# Minibinder interactions with an AraC family regulator

The target was an AraC family transcriptional regulator from Actinomycetes.

Target sequence: MADLEDATAFPLVAFASTVQFAPGERPAFPRVSSRMILASAGGAGRVEVDGTLLDVVPGTILVLPWNHAVRYLPDPDDPYVVYGAHLIPHHDADVPVELAVPHDGAHPLSGASWRSDAVLGIGSGLVVTDDGARPVLMTLAKLVAQVWDRGEPSVDVARALGVLLVAELDARGVLPQHDRDLPLRLRRALTWITADLSREIGLPELAAAADCSPSTVTRLFRTHLGCSPMSWVLDRRMDEARRLLSTTTLPVQQVARRVGVADGFYFSRVFHQRTGLSPTQWRERRSAP

Starting binder sequence: MKKKKKFLDKIIKILKKLADIFKSYKTAVAKMIILYAMALIILAKFMKDGDDDDETILELLKYHLKKLKKDIKKFIKKKKKKKKKKKKKK

A model of the two together, with the target as the first chain:
């Protein structure tokens, strides 16, 4: 019933691999159009994701935002080995699948309307966790990478693996038996946010909507959705901005106001950070081939 | 272990039969159930063919089998509600 949009799209793993970095290798990609699971099997180093520098040690698991910028900085003496899996949370069921992942904004699949992020329980932002907290996710990342290491799978296998990853990443399935059991207070906050993205949304407003303290609402978001409340809100605003830019002729400043980001300069900067393109570039790209 | 392989073979057979049953339904939810069953077959085959006796993988399989059963129950309940609605409208 509330799942009609999800009913026309299915998850997909578009690519995966085990990557062993050579000493001194430091590749960087400005806009990767996936929700990537990056899991370290061993070694050390750092990774920069959308400007945030993170240490990577054995057992580190990162879930990278859709359209992320990434720079790999493996340790020169003990470079990490990672399992990488590129999840497309929603792929339109009616569009033939191409098992490929854009790594910059010039790729034809970059910005394709039939591929999109989704609201998952782990949240839309950068997630930093480990195999102690999420041993299942580590196991799945390894399994998915090994499938591709043996050769490109069929589309049906890629879809099935996508379903398995989404089941693990969805907050409704993160806690055992958590399908309709999201706490009422959290559901109130989520409903309140999505009812009107244009309003002032801060921690006090969310706490009031959830009928609990700011610390409680923050804990609910982290426990059940894997991210901060304000990160979740910002992701929803950027999702709506992409939709408005793609489906309307509204000026960029109007789009910013509609999604609750009144400062147009800040809006453009955050949009670029999350998509790899300015709002104007995003709109122009949507009209190309 | 021969016991583990026999158990996994049984699970694979059950999941294949389940996927076949749901092919008769043309809803997106039924397609999701089929894909989920396929994912669990892949996982079970991975466990069967590997030398890894990892309890984490076995617990993963058990967890998702329970979740799949729950999704199937929801699908059946939704179908019964739709049948009642159609009868009432007539």
């Amino acid at each position: 019933m509330a799942d009609l949009e999800d009913a026309t799209a299915f998850p997909l793993v578009a690519f995966a691999s085990t990557v062993q970095f050579a000493p001194g290798e430091r590749p960087a990609f400005p806009r990767v159009s996936s929700r990537m699971i990056l899991a370290s099997a061993g070694g050390a180093g750092r990774v920069e994701v959308d400007g945030t520098l993170l240490d990577v040690v054995p057992g580190t698991i990162l879930v990278l935002p859709w359209n992320h910028a990434v720079r790999y900085l493996p340790d020169p003496d003990d470079p990490y080995v990672v399992y990488g899996a590129h999840l497309i949370p929603h792929h339109d069921a009616d569009v033939p699948v191409e098992l490929a992942v854009p790594h910059d904004g010039a790729h034809p699949l970059s910005g394709a309307s039939w591929r999109s992020d989704a609201v998952l329980g782990i949240g839309s932002g950068l997630v930093v966790t480990d195999d102690g907290a999420r041993p299942v996710l580590m196991t799945l990342a390894k399994l998915v990478a090994q499938v591709w290491d043996r050769g490109e799978p069929s589309v049906d296998v890629a879809r099935a693996l996508g379903v398995l990853l989404v089941a693990e990443l969805d907050a409704r399935g993160v806690l055992p038996q958590h399908d309709r059991d999201l706490p009422l207070r959290l559901r109130r906050a989520l409903t309140w946010i999505t009812a009107d993205l244009s309003r002032e949304i801060g921690l006090p407003e969310l706490a009031a909507a959830a009928d609990c303290s700011p610390s409680t609402v923050t804990r609910l978001f982290r426990t059940h959705l894997g991210c901060s409340p304000m990160s979740w809100v910002l992701d929803r605003r950027m999702d709506e901005a992409r939709r408005l830019l793609s489906t309307t002729t509204l000026p960029v400043q109007q789009v910013a106001r509609r999604v609750g980001v009144a400062d147009g300069f800040y809006f453009s900067r955050v949009f670029h950070q999350r998509t790899g393109l300015s709002p104007t570039q995003w709109r122009e790209r949507r009209s190309a081939p | 272990m021969k016991k583990k392989k026999k158990f996994l073979d049984k699970i694979i057979k059950i999941l294949k039969k389940l996927a076949d049953i749901f092919k008769s339904y043309k809803t997106a939810v039924a397609k999701m159930i089929i894909l989920y069953a396929m994912a669990l077959i892949i996982l079970a085959k991975f466990m069967k063919d590997g030398d890894d006796d990892d309890e984490t993988i076995l617990e993963l399989l058990k967890y998702h089998l329970k979740k799949l059963k729950k999704d199937i129950k929801k699908f059946i309940k939704k179908k019964k509600k739709k049948k009642k609605k159609k009868k009432k409208k007539k």

All structures and binding effects described here were predicted by computation, and none was measured.

## Helix 2 and neighboring helix 3 positions

Step 1 combined M38L and K78Q, and the predicted effect was negative. In binder helix 2, Met38 had rested against target Asp156, whereas Leu38 also reached Ala160. Gln78, in helix 3, grazed target Leu4, where lysine had made no lasting contact. The binder changed position, and the loss could not be assigned to either mutation.

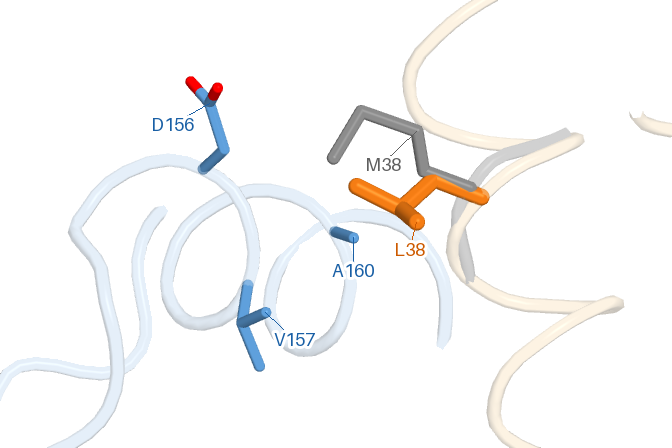
M38L beside target Asp156, Val157 and Ala160, with the old side chain in gray, the new one in orange and target residues in blue. The close-ups each come from a single predicted structure, whose polar contacts are dashed; only those that persist from model to model count as bonds in the text.

In step 2, M38L together with I57F was computed to be unfavorable. Leu38 again met target Asp156 and Ala160, and the binder again moved. Phe57, in helix 3, lay against target Thr139 just as isoleucine had, so the larger ring found no additional partner.

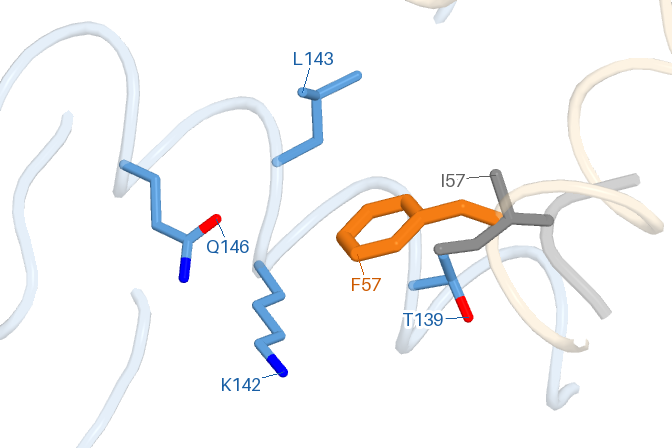
I57F near target Thr139, Lys142, Leu143 and Gln146.

Step 3 introduced L35F and F46L in helix 2, with a negative predicted effect. Phe35 kept leucine's contacts with target Phe10, Arg159 and Val163, and Leu46 kept phenylalanine's contact with target Leu143. As the binder resettled, its Leu43 and Thr56 gained contacts with target Leu164 and Thr139, respectively. These contacts did not explain the decline.

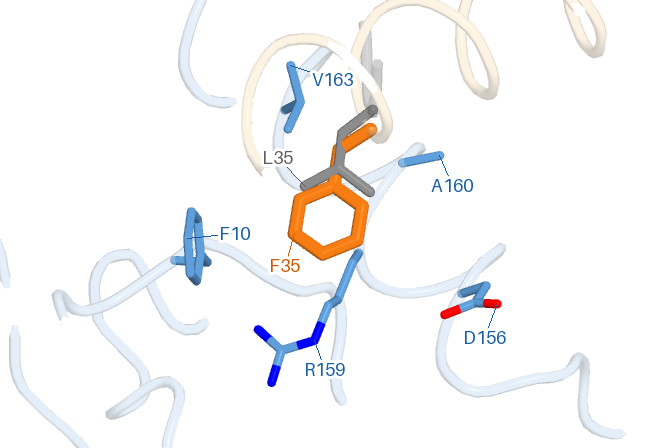
L35F among target Phe10, Asp156, Arg159, Ala160 and Val163.

## The loop and the edges of the interface

For D51E and K67L in step 4, the predicted effect was neutral. Binder loop position 51 made no persistent target contact with either acid. In helix 3, Lys67 had donated a hydrogen bond to the backbone of target Ala167, which leucine could only brush. That bond appeared dispensable, although new contacts from binder Lys31 to target Met1 and binder Ile42 to target Leu161 may have compensated.

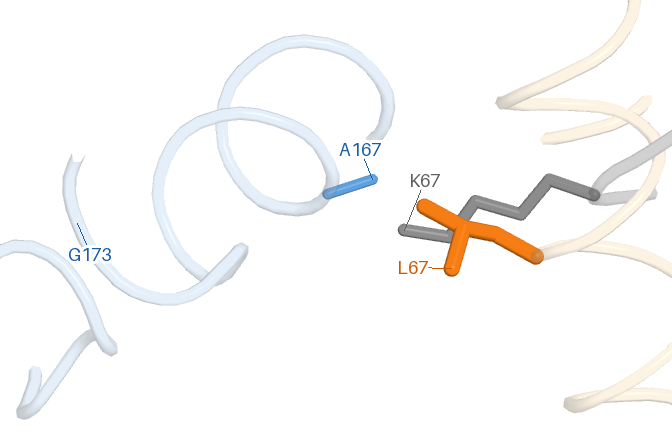
K67L near target Ala167 and Gly173.

Step 5, F46N with K70S, was likewise computed to be neutral. Asn46 stayed against target Leu143 despite being smaller and more polar than phenylalanine, and position 70 in helix 3 engaged the target neither before nor after. An aromatic ring at position 46 therefore did not seem essential.

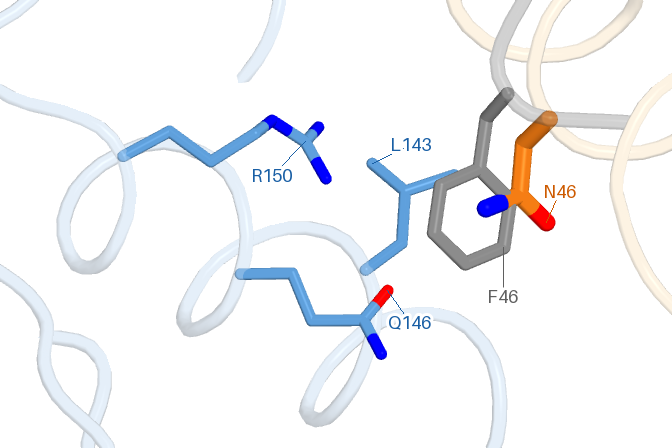
F46N beside target Leu143, Gln146 and Arg150.

## Helix 2 and the face of helix 3

In step 6, M38L alone had a negative predicted effect. Leucine added target Val157 and Ala160 to methionine's contact with Asp156, but the binder shifted. Its Met32, Leu35 and Tyr36 lost contact with target Pro11, Val163 and Ala167, respectively, while its Ile42 reached target Leu161 and its Lys78 paired with target Asp3. Flexible, unbranched methionine may have let helix 2 sit better than branched leucine did, which could also have contributed to steps 1 and 2.

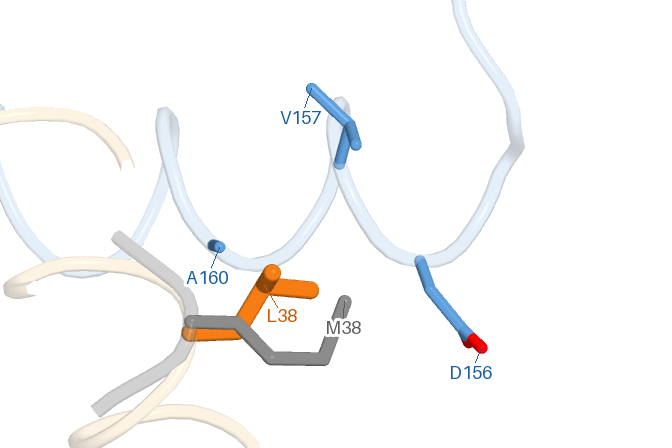
M38L against target Asp156, Val157 and Ala160.

The D71L and K78D mutations of step 7 were computed to make little difference. Neither helix 3 position held a stable target contact before or after. The binder moved, gaining contacts with target Val157, Leu161 and Leu164 and losing others with Pro11 and Ala167, in an apparently even exchange.

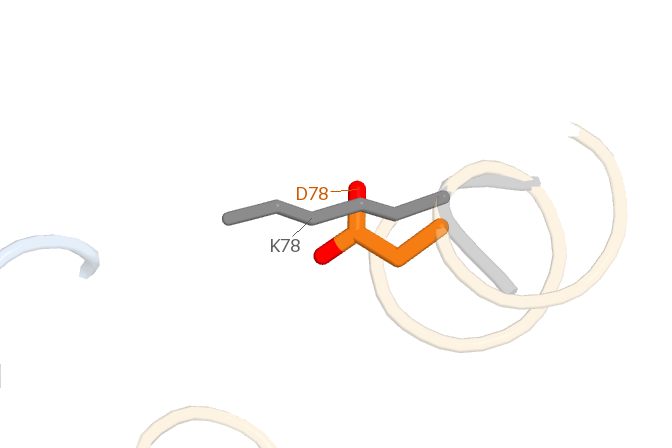
K78D, with the old binder overlaid on the new pose and no target residue near enough to draw.

Step 8 paired L35A with F46L and was computed to be strongly unfavorable. Leu35 had spanned target Phe10, Arg159 and Val163, whereas alanine only skimmed Ala160 and Val163. Leu46 still met target Leu143. The binder was displaced, and its Tyr36 and His64 lost target Ala167 and Leu164, respectively. Because F46L had accompanied a smaller loss in step 3, removing nonpolar bulk at position 35 was the likelier main cause, though it was not tested alone.

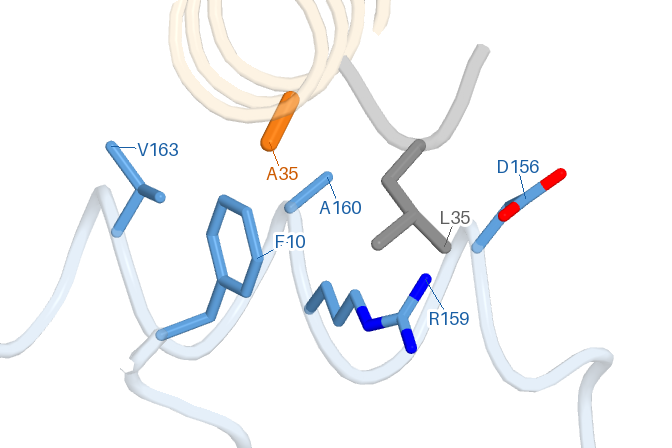
L35A among target Phe10, Asp156, Arg159, Ala160 and Val163.

The predicted effect of H64Y in step 9 was negative. His64, in helix 3, had contacted target Leu164 and Ala167, and tyrosine kept Leu164 but exchanged Ala167 for Leu140. The binder moved, and its Leu35 separated from target Arg159. The larger ring may have been difficult to accommodate without disturbing helix 2.

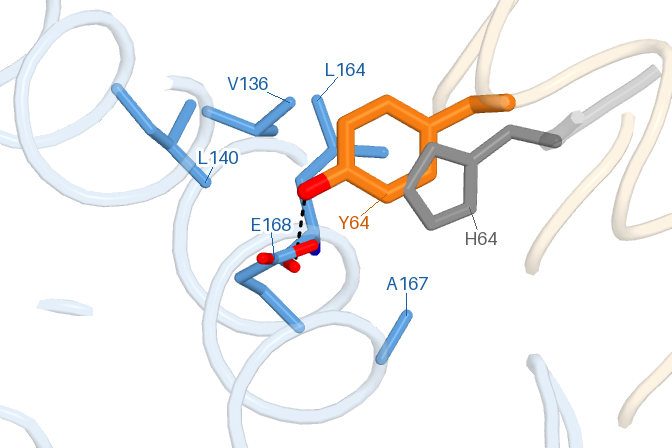
H64Y near target Val136, Leu140, Leu164, Ala167 and Glu168.

## The target's N-terminal segment and binder helix 1

Step 10 introduced A28G and K78Q, and the predicted effect was positive. Ala28, in helix 2, had touched target Ala7. In the altered pose, the backbones of binder Gly28 and Val29 both hydrogen-bonded to target Asp6, and binder Met32 reached target Val174. Gln78 settled against target Asp3 and Leu4, where lysine had held no contact in the starting design. Removing the alanine methyl group may have allowed a closer backbone approach, but neither mutation was isolated. This variant became the parent sequence.

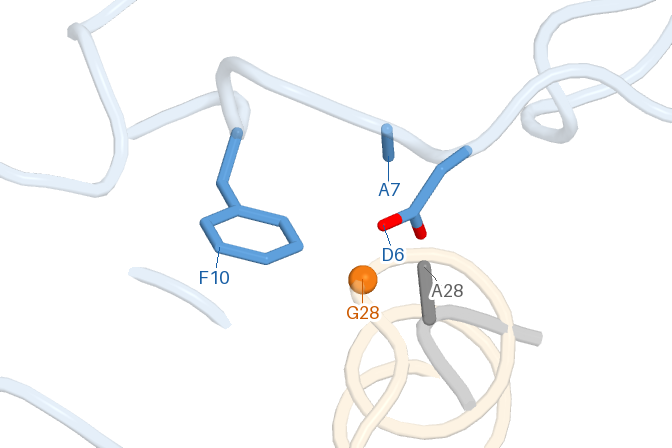
A28G beside target Asp6, Ala7 and Phe10.

In step 11, A19R was computed to be unfavorable. Position 19, in helix 1, had no sustained target contact as either residue, yet both backbone hydrogen bonds to target Asp6 disappeared, as did the contact between binder Met32 and target Val174. The effect was presumably indirect, perhaps arising from how the long, charged side chain fitted within the binder.

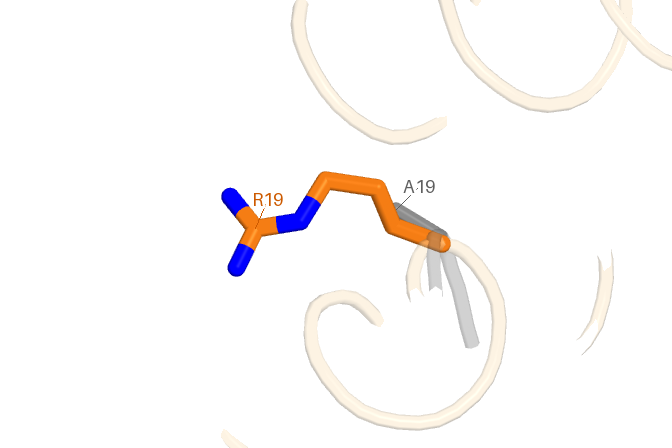
A19R, with no target residue close enough to be shown.

## Helix 3 and helix 2 along the target helices

Step 12, Y63K, had a positive predicted effect. Tyr63, in helix 3, had not engaged the target consistently, whereas lysine formed a salt bridge with target Glu168. Binder Glu59 also gained a contact with target Val136. A flexible, positively charged side chain probably suited the nearby carboxylate, and the mutation was retained in the parent sequence.

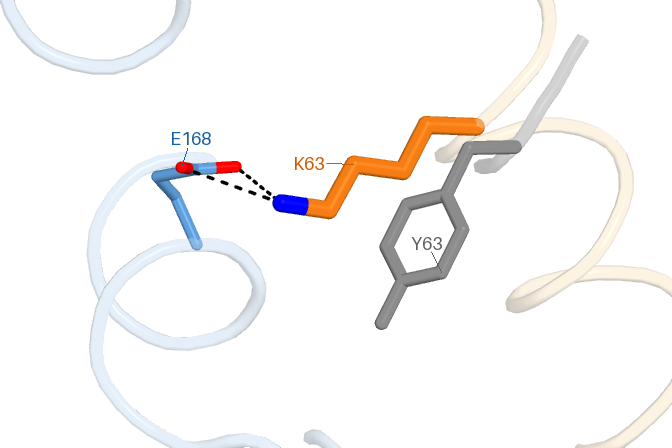
Y63K next to target Glu168.

Y36R and T56I, combined in step 13, were computed to be favorable. Tyr36, in helix 2, had covered target Val163, Ala167 and Val174, whereas arginine only grazed Val163. In helix 3, Ile56 added target Val136 to threonine's contacts with Pro135 and Thr139, plausibly because a larger nonpolar side chain suited this patch. The binder repositioned and lost its backbone bonds to target Asp6, while its Asp53 gained a hydrogen bond to target Thr139 and its Met32 and Met38 reached target Leu4 and Val157, respectively. The two contributions could not be separated, and both mutations entered the parent sequence.

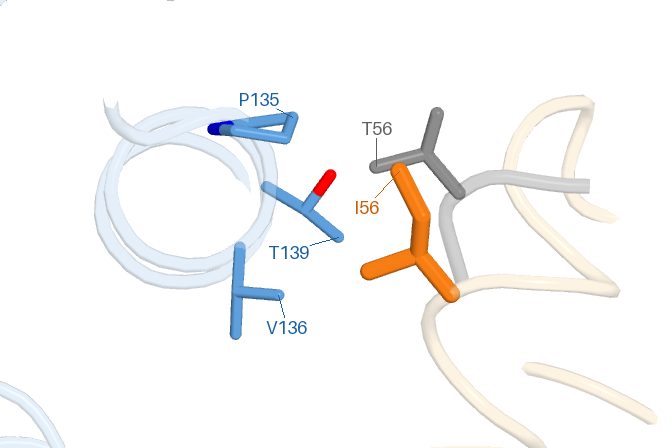
T56I against target Pro135, Val136 and Thr139.

For V29L and R36Q in step 14, the predicted effect was negligible, and the parent sequence was kept. Binder Val29 had lightly touched target Leu4 and Glu5, and leucine brushed only Glu5. Gln36 remained as marginal to target Val163 as arginine had been, suggesting that a positive charge there mattered little.

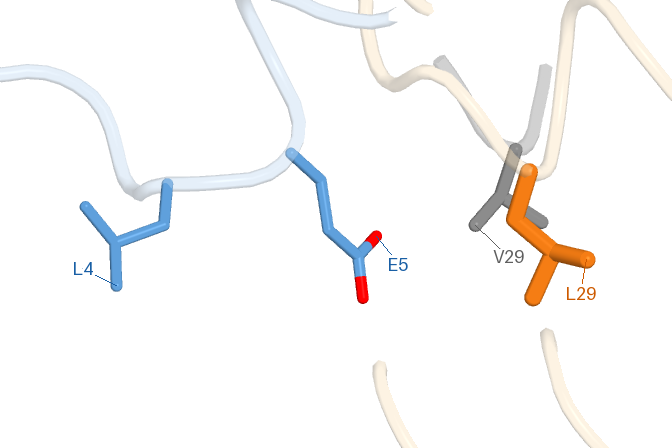
V29L near target Leu4 and Glu5.

Step 15 combined M38H and A39M in helix 2, and the predicted effect was strongly negative. His38 kept target Asp156 but lost methionine's contact with Val157. Met39 added target Val163 to alanine's contacts with Ala160 and Leu164, while binder Met32 and Leu35 both lost Val163. The longer side chain at position 39 may have crowded a close helix contact, although histidine could also have been responsible.

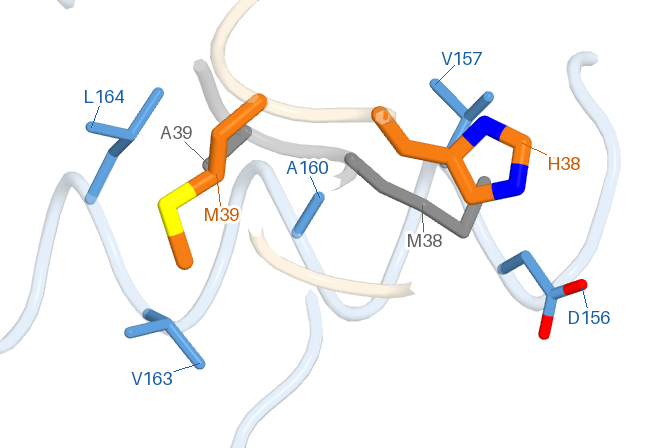
A39M and M38H beside target Asp156, Val157, Ala160, Val163 and Leu164.

## The resulting interface

The best design came from step 13 and carried A28G, Y36R, T56I, Y63K and K78Q. It was computed to be far more favorable than the starting binder, and its interface was predicted with confidence.

Final binder sequence: MKKKKKFLDKIIKILKKLADIFKSYKTGVAKMIILRAMALIILAKFMKDGDDDDEIILELLKKHLKKLKKDIKKFIKQKKKKKKKKKKKK

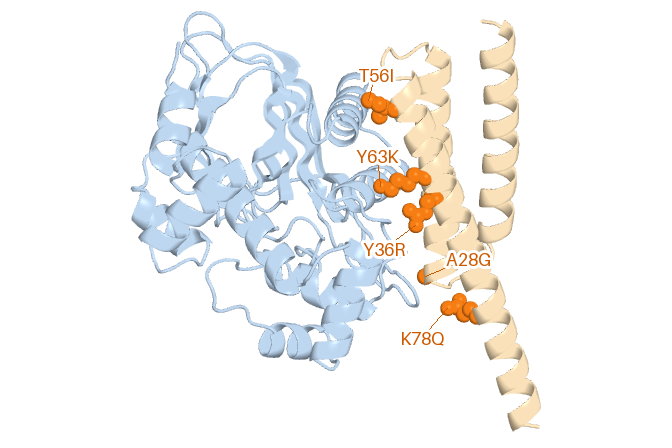
The final complex, with the target in pale blue, the binder in pale orange and side chains that differ from the start as orange spheres.

The predictions favored a largely nonpolar face on binder helix 2. Met32 and a bulky aliphatic Leu35 covered target Phe10 and Val163, flexible Met38 lay against target Asp156 and Val157, and small Ala39 fitted against target Ala160 and Leu164. Binder Ile42 and Leu43 extended this face to target Leu161 and Leu164. On helix 3, nonpolar Ile56 and Leu60 covered the target patch around Val136, and His64 was preferred to tyrosine beside target Leu164.

Complementary charges bordered this core. The best-supported was binder Lys63 with target Glu168, and binder Lys31, Asp53 and Lys74 also paired with target Asp156, Lys142 and Asp3, respectively. Binder positions 36 and 46 appeared to tolerate polar side chains.

The predictions disfavored leucine at binder position 38, tyrosine at 64 and arginine at 19. On the evidence of paired mutations, they also argued against shrinking Leu35 or combining histidine at 38 with a larger residue at 39.